A tryptophan, with a proline beside it and glutamates around it, marks a mostly helical site on the target, an HTH merR-type domain-containing protein from Gammaproteobacteria. The binder is a nanobody (VHH). Nothing here is measured at the bench: the structures and all effects on binding are a model's predictions.

Target sequence: MYIGEVAKKTGLSIKAIRLYEERGLITLPPRKGRYRYYNASHVEILNLIKEAKSLGSTLSQLEAVIVYDNGEVDWPKIESFLIKLKCQLTQQTEILKERIGKVDACLSAINSCPTMLDSAPKGRE

Starting nanobody: QLQLVESGGGLVQAGGSMRLSCAASRNIASDAIGWHRQAPGKQRELVAKIKDSYISYADSVKGRFTISRDNTKNTVYLQMNSLKVEDTAVYYCAAFSFVTMSLYWGQGTQVTVSS

Co-folded model of the target and the binder:
Amino acid sequence: MYIGEVAKKTGLSIKAIRLYEERGLITLPPRKGRYRYYNASHVEILNLIKEAKSLGSTLSQLEAVIVYDNGEVDWPKIESFLIKLKCQLTQQTEILKERIGKVDACLSAINSCPTMLDSAPKGRE
Amino acid sequence: QLQLVESGGGLVQAGGSMRLSCAASRNIASDAIGWHRQAPGKQRELVAKIKDSYISYADSVKGRFTISRDNTKNTVYLQMNSLKVEDTAVYYCAAFSFVTMSLYWGQGTQVTVSS
């Protein structure tokens, strides 16, 4: 498929697709006539890059992880990275749960004295 | 968008063999495919997976189970040899699409290994 269809399928700009090619995140596509011709594997990796960035990964991290051996991406290395990313997101979730618990405790202390709430300054949130 | 149908389950004696099949409603050559199982009262666990040339197995089945696929038939197989009673479970086929970034499940097939 040509780059216009790739952009439509991935939702990436043509500029982003060419940047990721330049950075080696996708393999150099063969030419069909004068133009680059992308395959399903290119679309797969582009969709993975898009999703990983939306989950907080940087291009620099992905450049270290998305590597090729004999034209095939190293799926074990991507898997190890995604496991690490899941662990990091899980830890962040536990921290946020603890913070929500502290907010709940504060709200309970305020709400345990309804007369105080009725006399609270304007703009109490 | 993707339908998966498992077949080939049933009753087998310990030490026996069985082959499960997972038929897909479309070409799955580019998908990451896995076999999972869930024994009564246990969590679903990954048993085997395949993506391109990358194949991986759970330690509990290494050397006994083999995942393979026939892309011309849109079918993935799980060959199970030297079956044990602890292999008794509902076996599920799963496919991850890199186009939709979504995981699709089959309905499952029961495998029962009797002593």
């Amino acid at each position: 498929m040509y780059i216009g269809e790739v952009a439509k399928k991935t939702g990436l700009s043509i500029k982003a697709i060419r940047l990721y090619e330049e950075r080696g995140l996708i393999t150099l596509p063969p030419r069909k006539g004068r133009y680059r011709y992308y395959n399903a594997s290119h679309v797969e990796i582009l969709n993975l890059i898009k999703e990983a960035k939306s989950l907080g990964s940087t291009l620099s991290q992905l450049e270290a992880v998305i590597v090729y051996d004999n034209g095939e991406v190293d799926w074990p290395k991507i898997e190890s990275f995604l496991i690490k990313l899941k662990c990091q997101l899980t830890q962040q979730t536990e921290i946020l749960k603890e913070r929500i618990g502290k907010v709940d405790a504060c709200l309970s202390a305020i709400n345990s004295c309804p007369t105080m709430l009725d006399s609270a300054p304007k703009g109490r949130e | 968008q993707l339908q998966l149908v498992e077949s080939g389950g049933g009753l087998v004696q310990a030490g026996g063999s069985m082959r499960l099949s997972c038929a897909a409603s479309r070409n799955i050559a580019s998908d990451a495919i896995g076999w999972h199982r869930q024994a009564p009262g246990k969590q679903r666990e990954l048993v085997a997976k395949i993506k391109d040339s990358y194949i991986s197995y759970a330690d509990s089945v290494k050397g006994r189970f083999t995942i393979s696929r026939d892309n011309t038939k849109n079918t993935v197989y799980l060959q199970m040899n030297s079956l044990k009673v602890e292999d008794t479970a509902v076996y599920y086929c799963a496919a991850f699409s890199f186009v939709t970034m979504s995981l699709y499940w089959g309905q499952g097939t029961q495998v029962t290994v009797s002593s």

Numbering runs sequentially along each chain and follows no antibody scheme. In the starting design's CDR2, Y54 lies against target W75, P76 and E79, while K49 and K51 form salt bridges with target E79 and E44, respectively. Binder D52 hydrogen-bonds to target W75, and binder S53 to target E72. CDR1 reaches target E44 through S30. From CDR3, F98 rests on target E44 and W75, and M101 on target N47 and E51.

Trial 1, Y54V in CDR2, scores far below the starting design. The tyrosine covers target W75, P76 and E79 and hydrogen-bonds to E79, whereas the valine variant cannot be placed reliably on the target. A short, branched side chain probably cannot span the surface that the ring covers. Y54 stays.

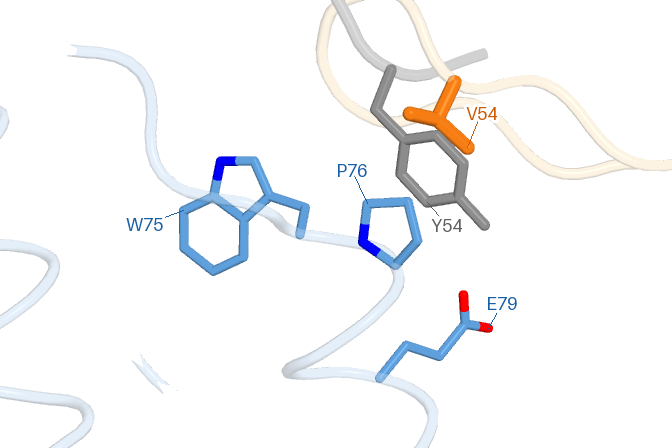
Y54V is shown with target W75, P76 and E79, with the old side chain in gray, the new one in orange and the target's residues in blue. Each close-up shows one of several predicted models, with close polar atoms joined by dashes; only those that persist from model to model count as bonds in the text.

Trial 2 makes S30R in CDR1, and the variant is predicted to bind more tightly. Serine offers only a hydrogen bond to target E44. Arginine forms a salt bridge with it, lies along target S41 and E44, and hydrogen-bonds to S41, so both length and positive charge plausibly help beside this acidic helix. Elsewhere, binder D52 and Y54 settle against target E72, and Y54 also meets target D74 while losing its hydrogen bond to E79. S30R is carried forward.

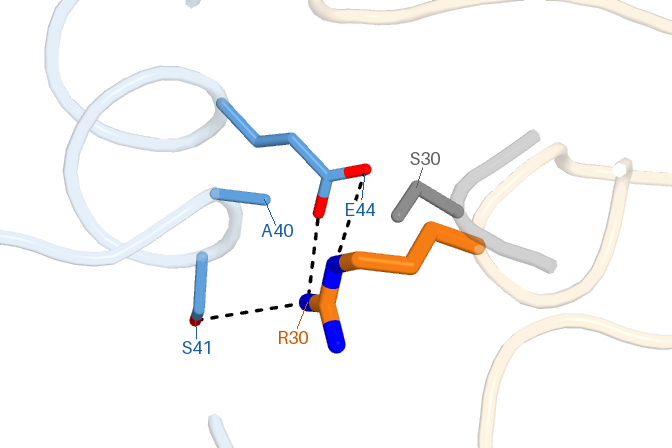
S30R is shown beside target A40, S41 and E44.

In trial 3, the CDR2 mutation K51M is computed to be strongly unfavorable. Lysine pairs its charge with target E44 and leans on target W75. Methionine has a similar reach but no charge, and the model finds no dependable binding arrangement for it, which suggests that the salt bridge matters.

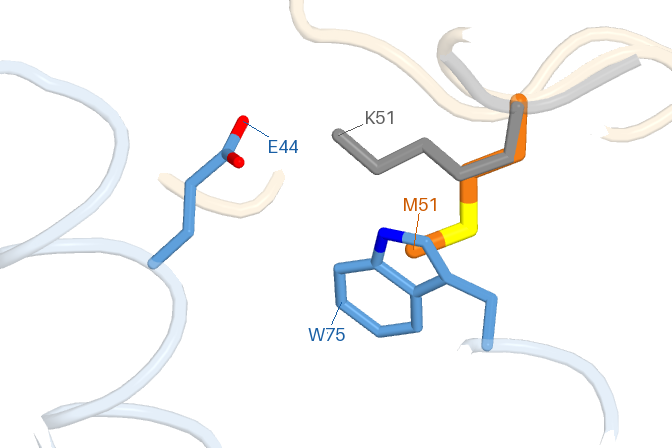
K51M is laid onto the earlier design's pose, next to target E44 and W75.

Trial 4, K51L, is far less likely to bind than the best design so far, by the model. Leucine could in principle offer target W75 a hydrophobic neighbor, but it cannot pair with target E44, and again no convincing complex emerges. The two nonpolar replacements together point to a need for positive charge here, so K51 is kept.

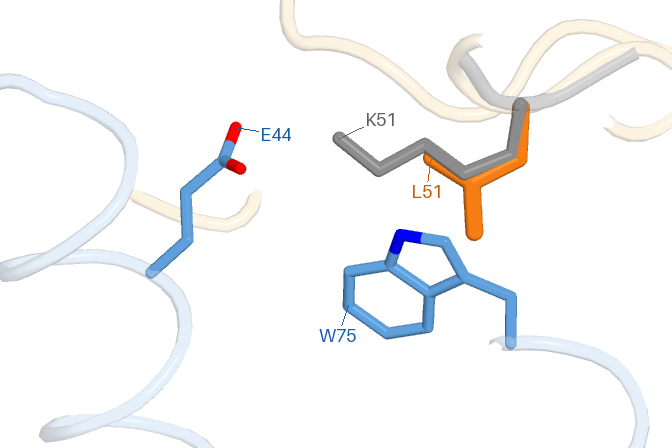
K51L is overlaid on the earlier design's pose, with target E44 and W75 drawn.

R30N, in trial 5, scores below the best design so far. Asparagine still touches target E44, but the salt bridge and the contacts with target S41 are gone. Binder Y54 moves from target E72 and D74 back to E79, and binder V99 loses a backbone hydrogen bond to target N47. Like the original serine, asparagine seems to suffer from being short and neutral. R30 remains.

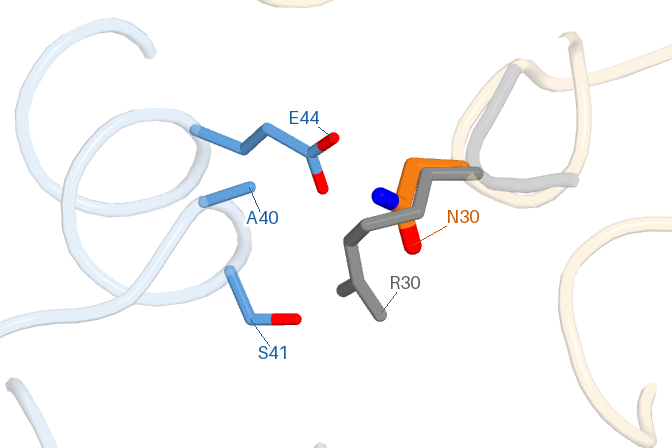
R30N appears with target A40, S41 and E44.

Trial 6 introduces Y54N, which is predicted to bind more weakly. In this background the tyrosine spreads over target E72, D74, W75 and P76, and asparagine retains only P76. Binder D52 also stops resting against target W75. The likely cost is the loss of the ring's broad face, which a small amide cannot replace.

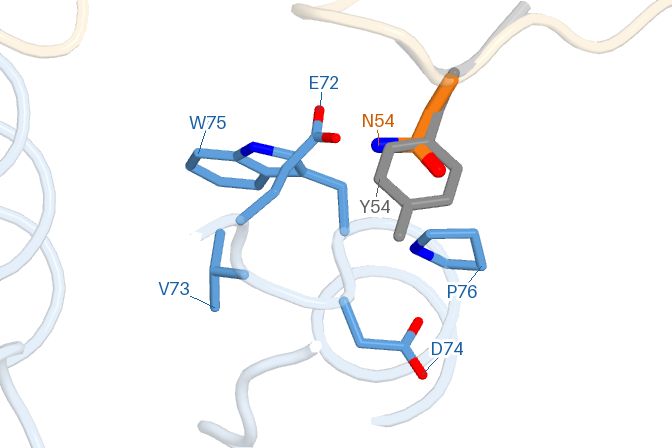
Y54N is shown against target E72, V73, D74, W75 and P76.

With Y54W, trial 7 scores above the best design so far. Tryptophan gives up the tyrosine's contacts with target E72 and D74, keeps W75 and P76, and adds E79. Aromatic rings tend to sit well against proline and other rings, and the larger indole may fit this patch more closely, although the contacts alone do not establish why it gains. W54 joins R30 in the design.

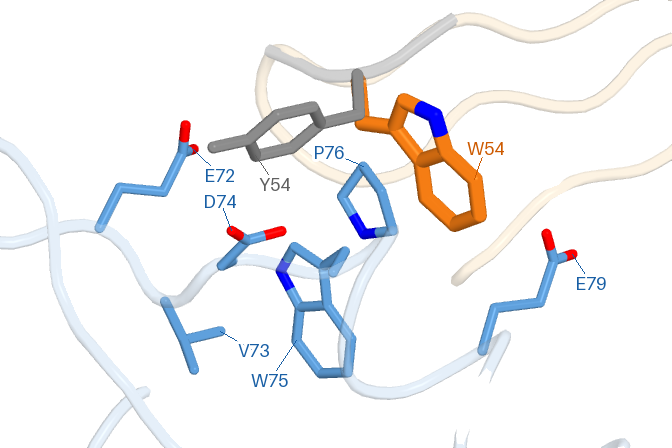
Y54W is shown with the target stretch from E72 to P76, and with E79.

Trial 8 moves to CDR3 with V99I, a mutation computed to be favorable. Valine contributes a backbone hydrogen bond to target N47. Isoleucine preserves it and also nestles against target A40, V43 and E44. Its extra carbon appears to reach a small nonpolar patch on the helix, while the shared beta-branched shape may help keep the backbone in place. The best design so far now carries S30R/Y54W/V99I.

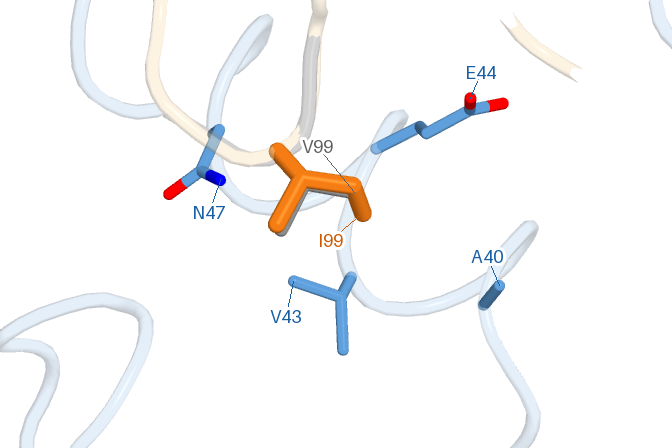
V99I is drawn alongside target A40, V43, E44 and N47.

Trial 9, D52G in CDR2, is less likely to bind, by the model. The aspartate sits close to the like charges of target E44 and E72, yet it also rests against E72 and hydrogen-bonds to target W75. Glycine only grazes E72, and binder R30 loses its packing against target S41. Any relief from repulsion seems to be outweighed by the lost contacts, and perhaps by a more flexible loop.

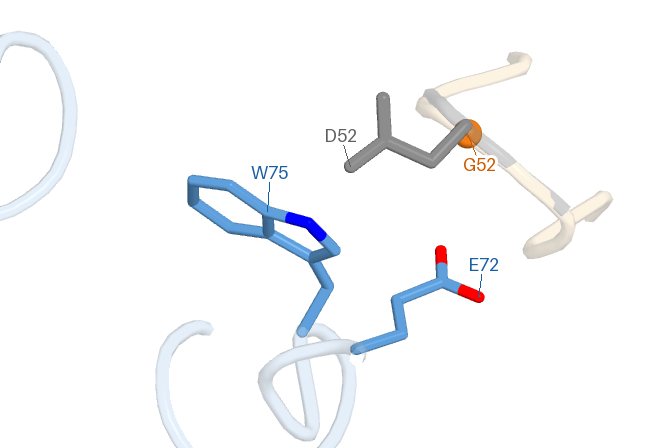
D52G is shown near target E72 and W75.

Trial 10 tests D52S, and it scores below the best design so far. Serine removes the negative charge and hydrogen-bonds to target E72, but it lacks the aspartate's packing there and its bond to target W75. Binder R30 also no longer lies against target E44. Since glycine and serine both lose the W75 hydrogen bond, that bond may be what makes aspartate worthwhile among acidic neighbors. D52 is retained.

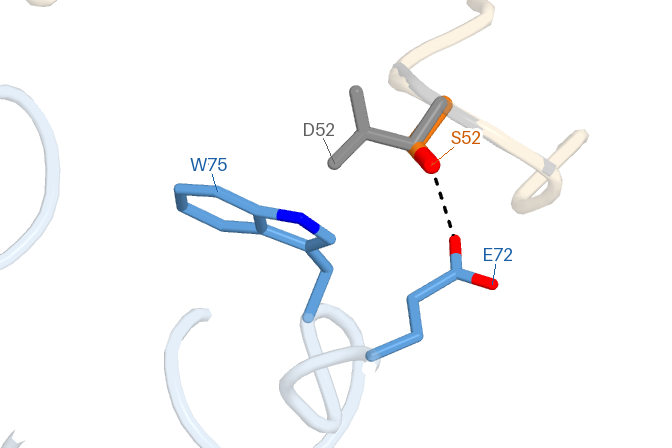
D52S is pictured with target E72 and W75.

The W54S variant of trial 11 is predicted to bind far more weakly. Without the indole across target W75, P76 and E79, the model settles on no trustworthy placement for the nanobody. Serine is presumably much too small to cover this patch.

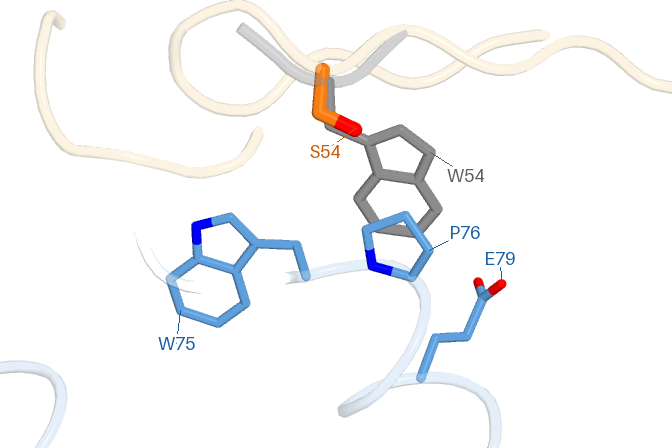
W54S is superimposed on the earlier design's pose, by target W75, P76 and E79.

In trial 12, W54Y scores about level with the best design so far. Tyrosine covers the same target residues, W75, P76 and E79, and adds a hydrogen bond to E79, while binder D52 loses its packing against target E72. Tryptophan's advantage in trial 7 does not reappear now that I99 is present, and the contacts do not clearly say why. Either ring seems to serve in this background, and W54 stays.

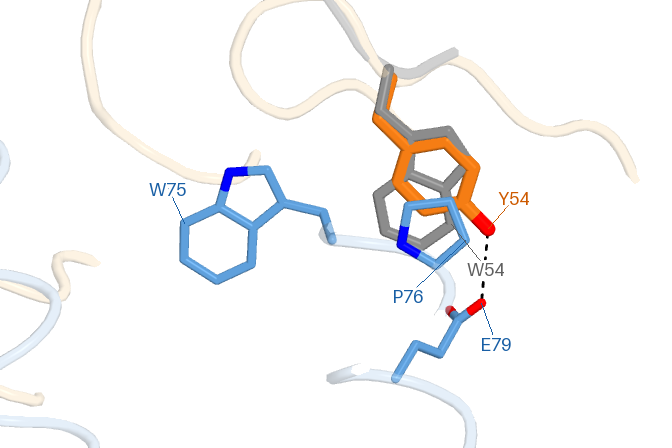
W54Y is shown facing target W75, P76 and E79.

Trial 13, M101F in CDR3, is computed to be roughly neutral. Phenylalanine keeps the methionine's contacts with target N47 and E51 and also reaches L48. Meanwhile binder I99 slips off target A40, and binder D52 packs no longer against target E72. The gain and the losses may cancel, and the mutation is not carried forward.

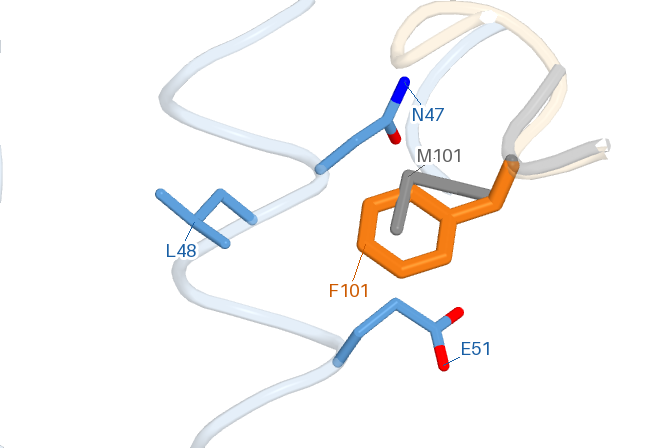
M101F appears beside target N47, L48 and E51.

Trial 14 makes W54M, and the model predicts weaker binding. Methionine holds on to target W75 and P76 but misses E79, and the packing of binder D52 against target E72 is lost. A long, flexible hydrophobic chain seems to be only a partial substitute for a flat ring.

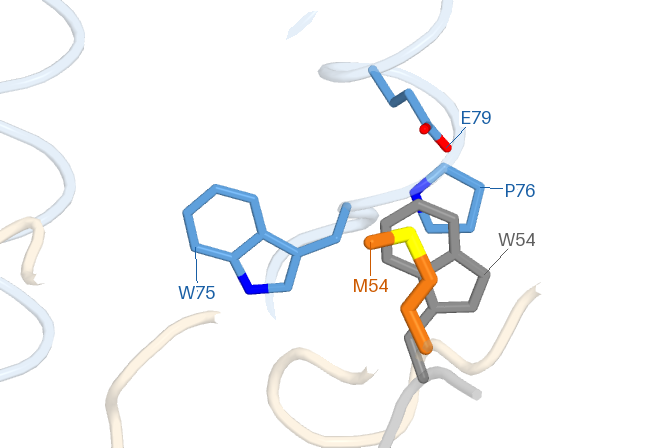
W54M is drawn with target W75, P76 and E79.

F98K, the CDR3 mutation of trial 15, scores far below the best design so far. Phenylalanine lies against target E44 and W75, with a backbone hydrogen bond to target N47. The lysine variant yields no reliable complex. Although a positive charge near E44 might look attractive, this position probably depends on nonpolar bulk next to the target's tryptophan.

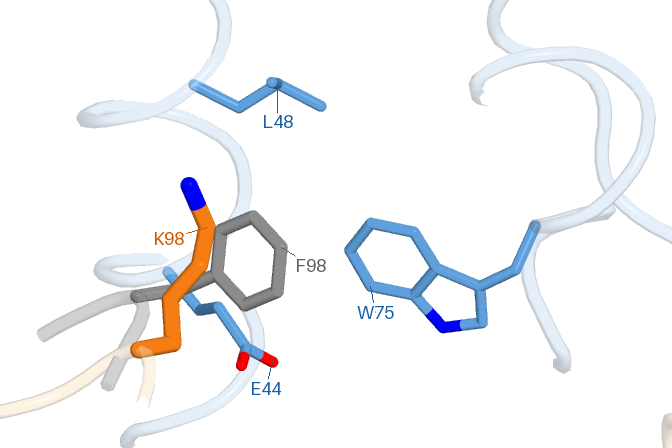
F98K is shown among target E44, L48 and W75.

In trial 16, W54I is computed to be highly unfavorable. Isoleucine touches only target P76, leaving W75 and E79, and the nanobody shifts on the target. Binder D52 draws away from target E72, and binder S53 loses its backbone hydrogen bond to the same residue. Hydrophobicity alone does not appear to be enough at position 54.

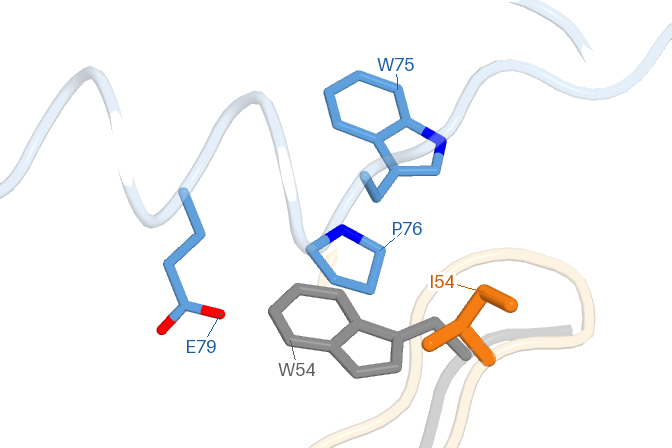
W54I is pictured next to target W75, P76 and E79.

Trial 17, W54V, is much less likely to bind, by the model. Of the tryptophan's contacts with target W75, P76 and E79, valine keeps only P76, and binder D52 stops packing against target E72. As in trial 1, a beta-branched side chain looks poorly suited here. Asparagine also reaches only P76 yet costs less, in an earlier background, so coverage may not be the whole explanation.

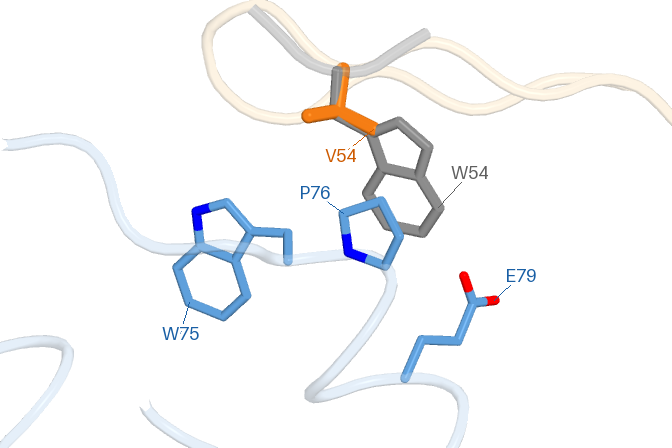
W54V is shown by target W75, P76 and E79.

The best design overall is S30R/Y54W/V99I, from trial 8. It scores far above the starting nanobody, and the model is confident in its interface.

Final sequence: QLQLVESGGGLVQAGGSMRLSCAASRNIARDAIGWHRQAPGKQRELVAKIKDSWISYADSVKGRFTISRDNTKNTVYLQMNSLKVEDTAVYYCAAFSFITMSLYWGQGTQVTVSS

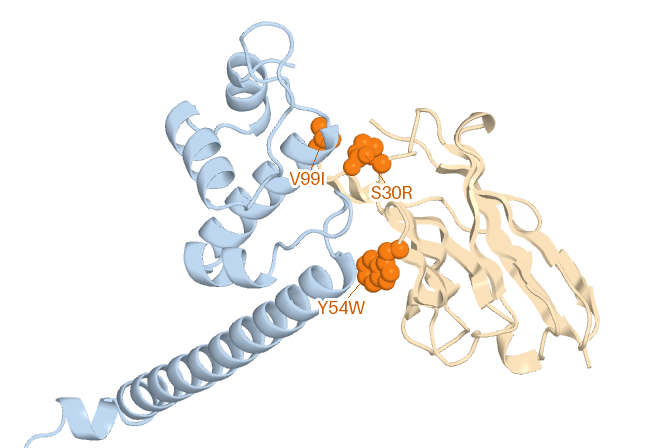
The whole final complex is shown with the target in pale blue, the binder in pale orange and the side chains changed by S30R/Y54W/V99I as orange spheres.

The predictions favor a binder that brings aromatic rings to target W75 and positive charges to target E44 and E79. Binder position 54 does best with tryptophan or tyrosine across target W75, P76 and E79, and binder F98 supplies another ring against W75. Binder R30 and K51 both pair with target E44, while K49, which is never varied, pairs with target E79. Isoleucine at binder position 99 adds packing against target A40, V43 and E44. Aspartate is preferred at position 52, probably for its hydrogen bond to target W75, and position 101 accepts methionine or phenylalanine about equally.

The changes to avoid, by the model, are above all serine or beta-branched residues at binder position 54, nonpolar replacements for K51, and lysine in place of F98. Asparagine or methionine at 54, a short neutral side chain at 30, and glycine or serine at 52 carry smaller but clear predicted costs. Even on this acidic surface, the predictions do not favor adding positive charge or removing negative charge when doing so gives up a ring or a hydrogen bond at target W75.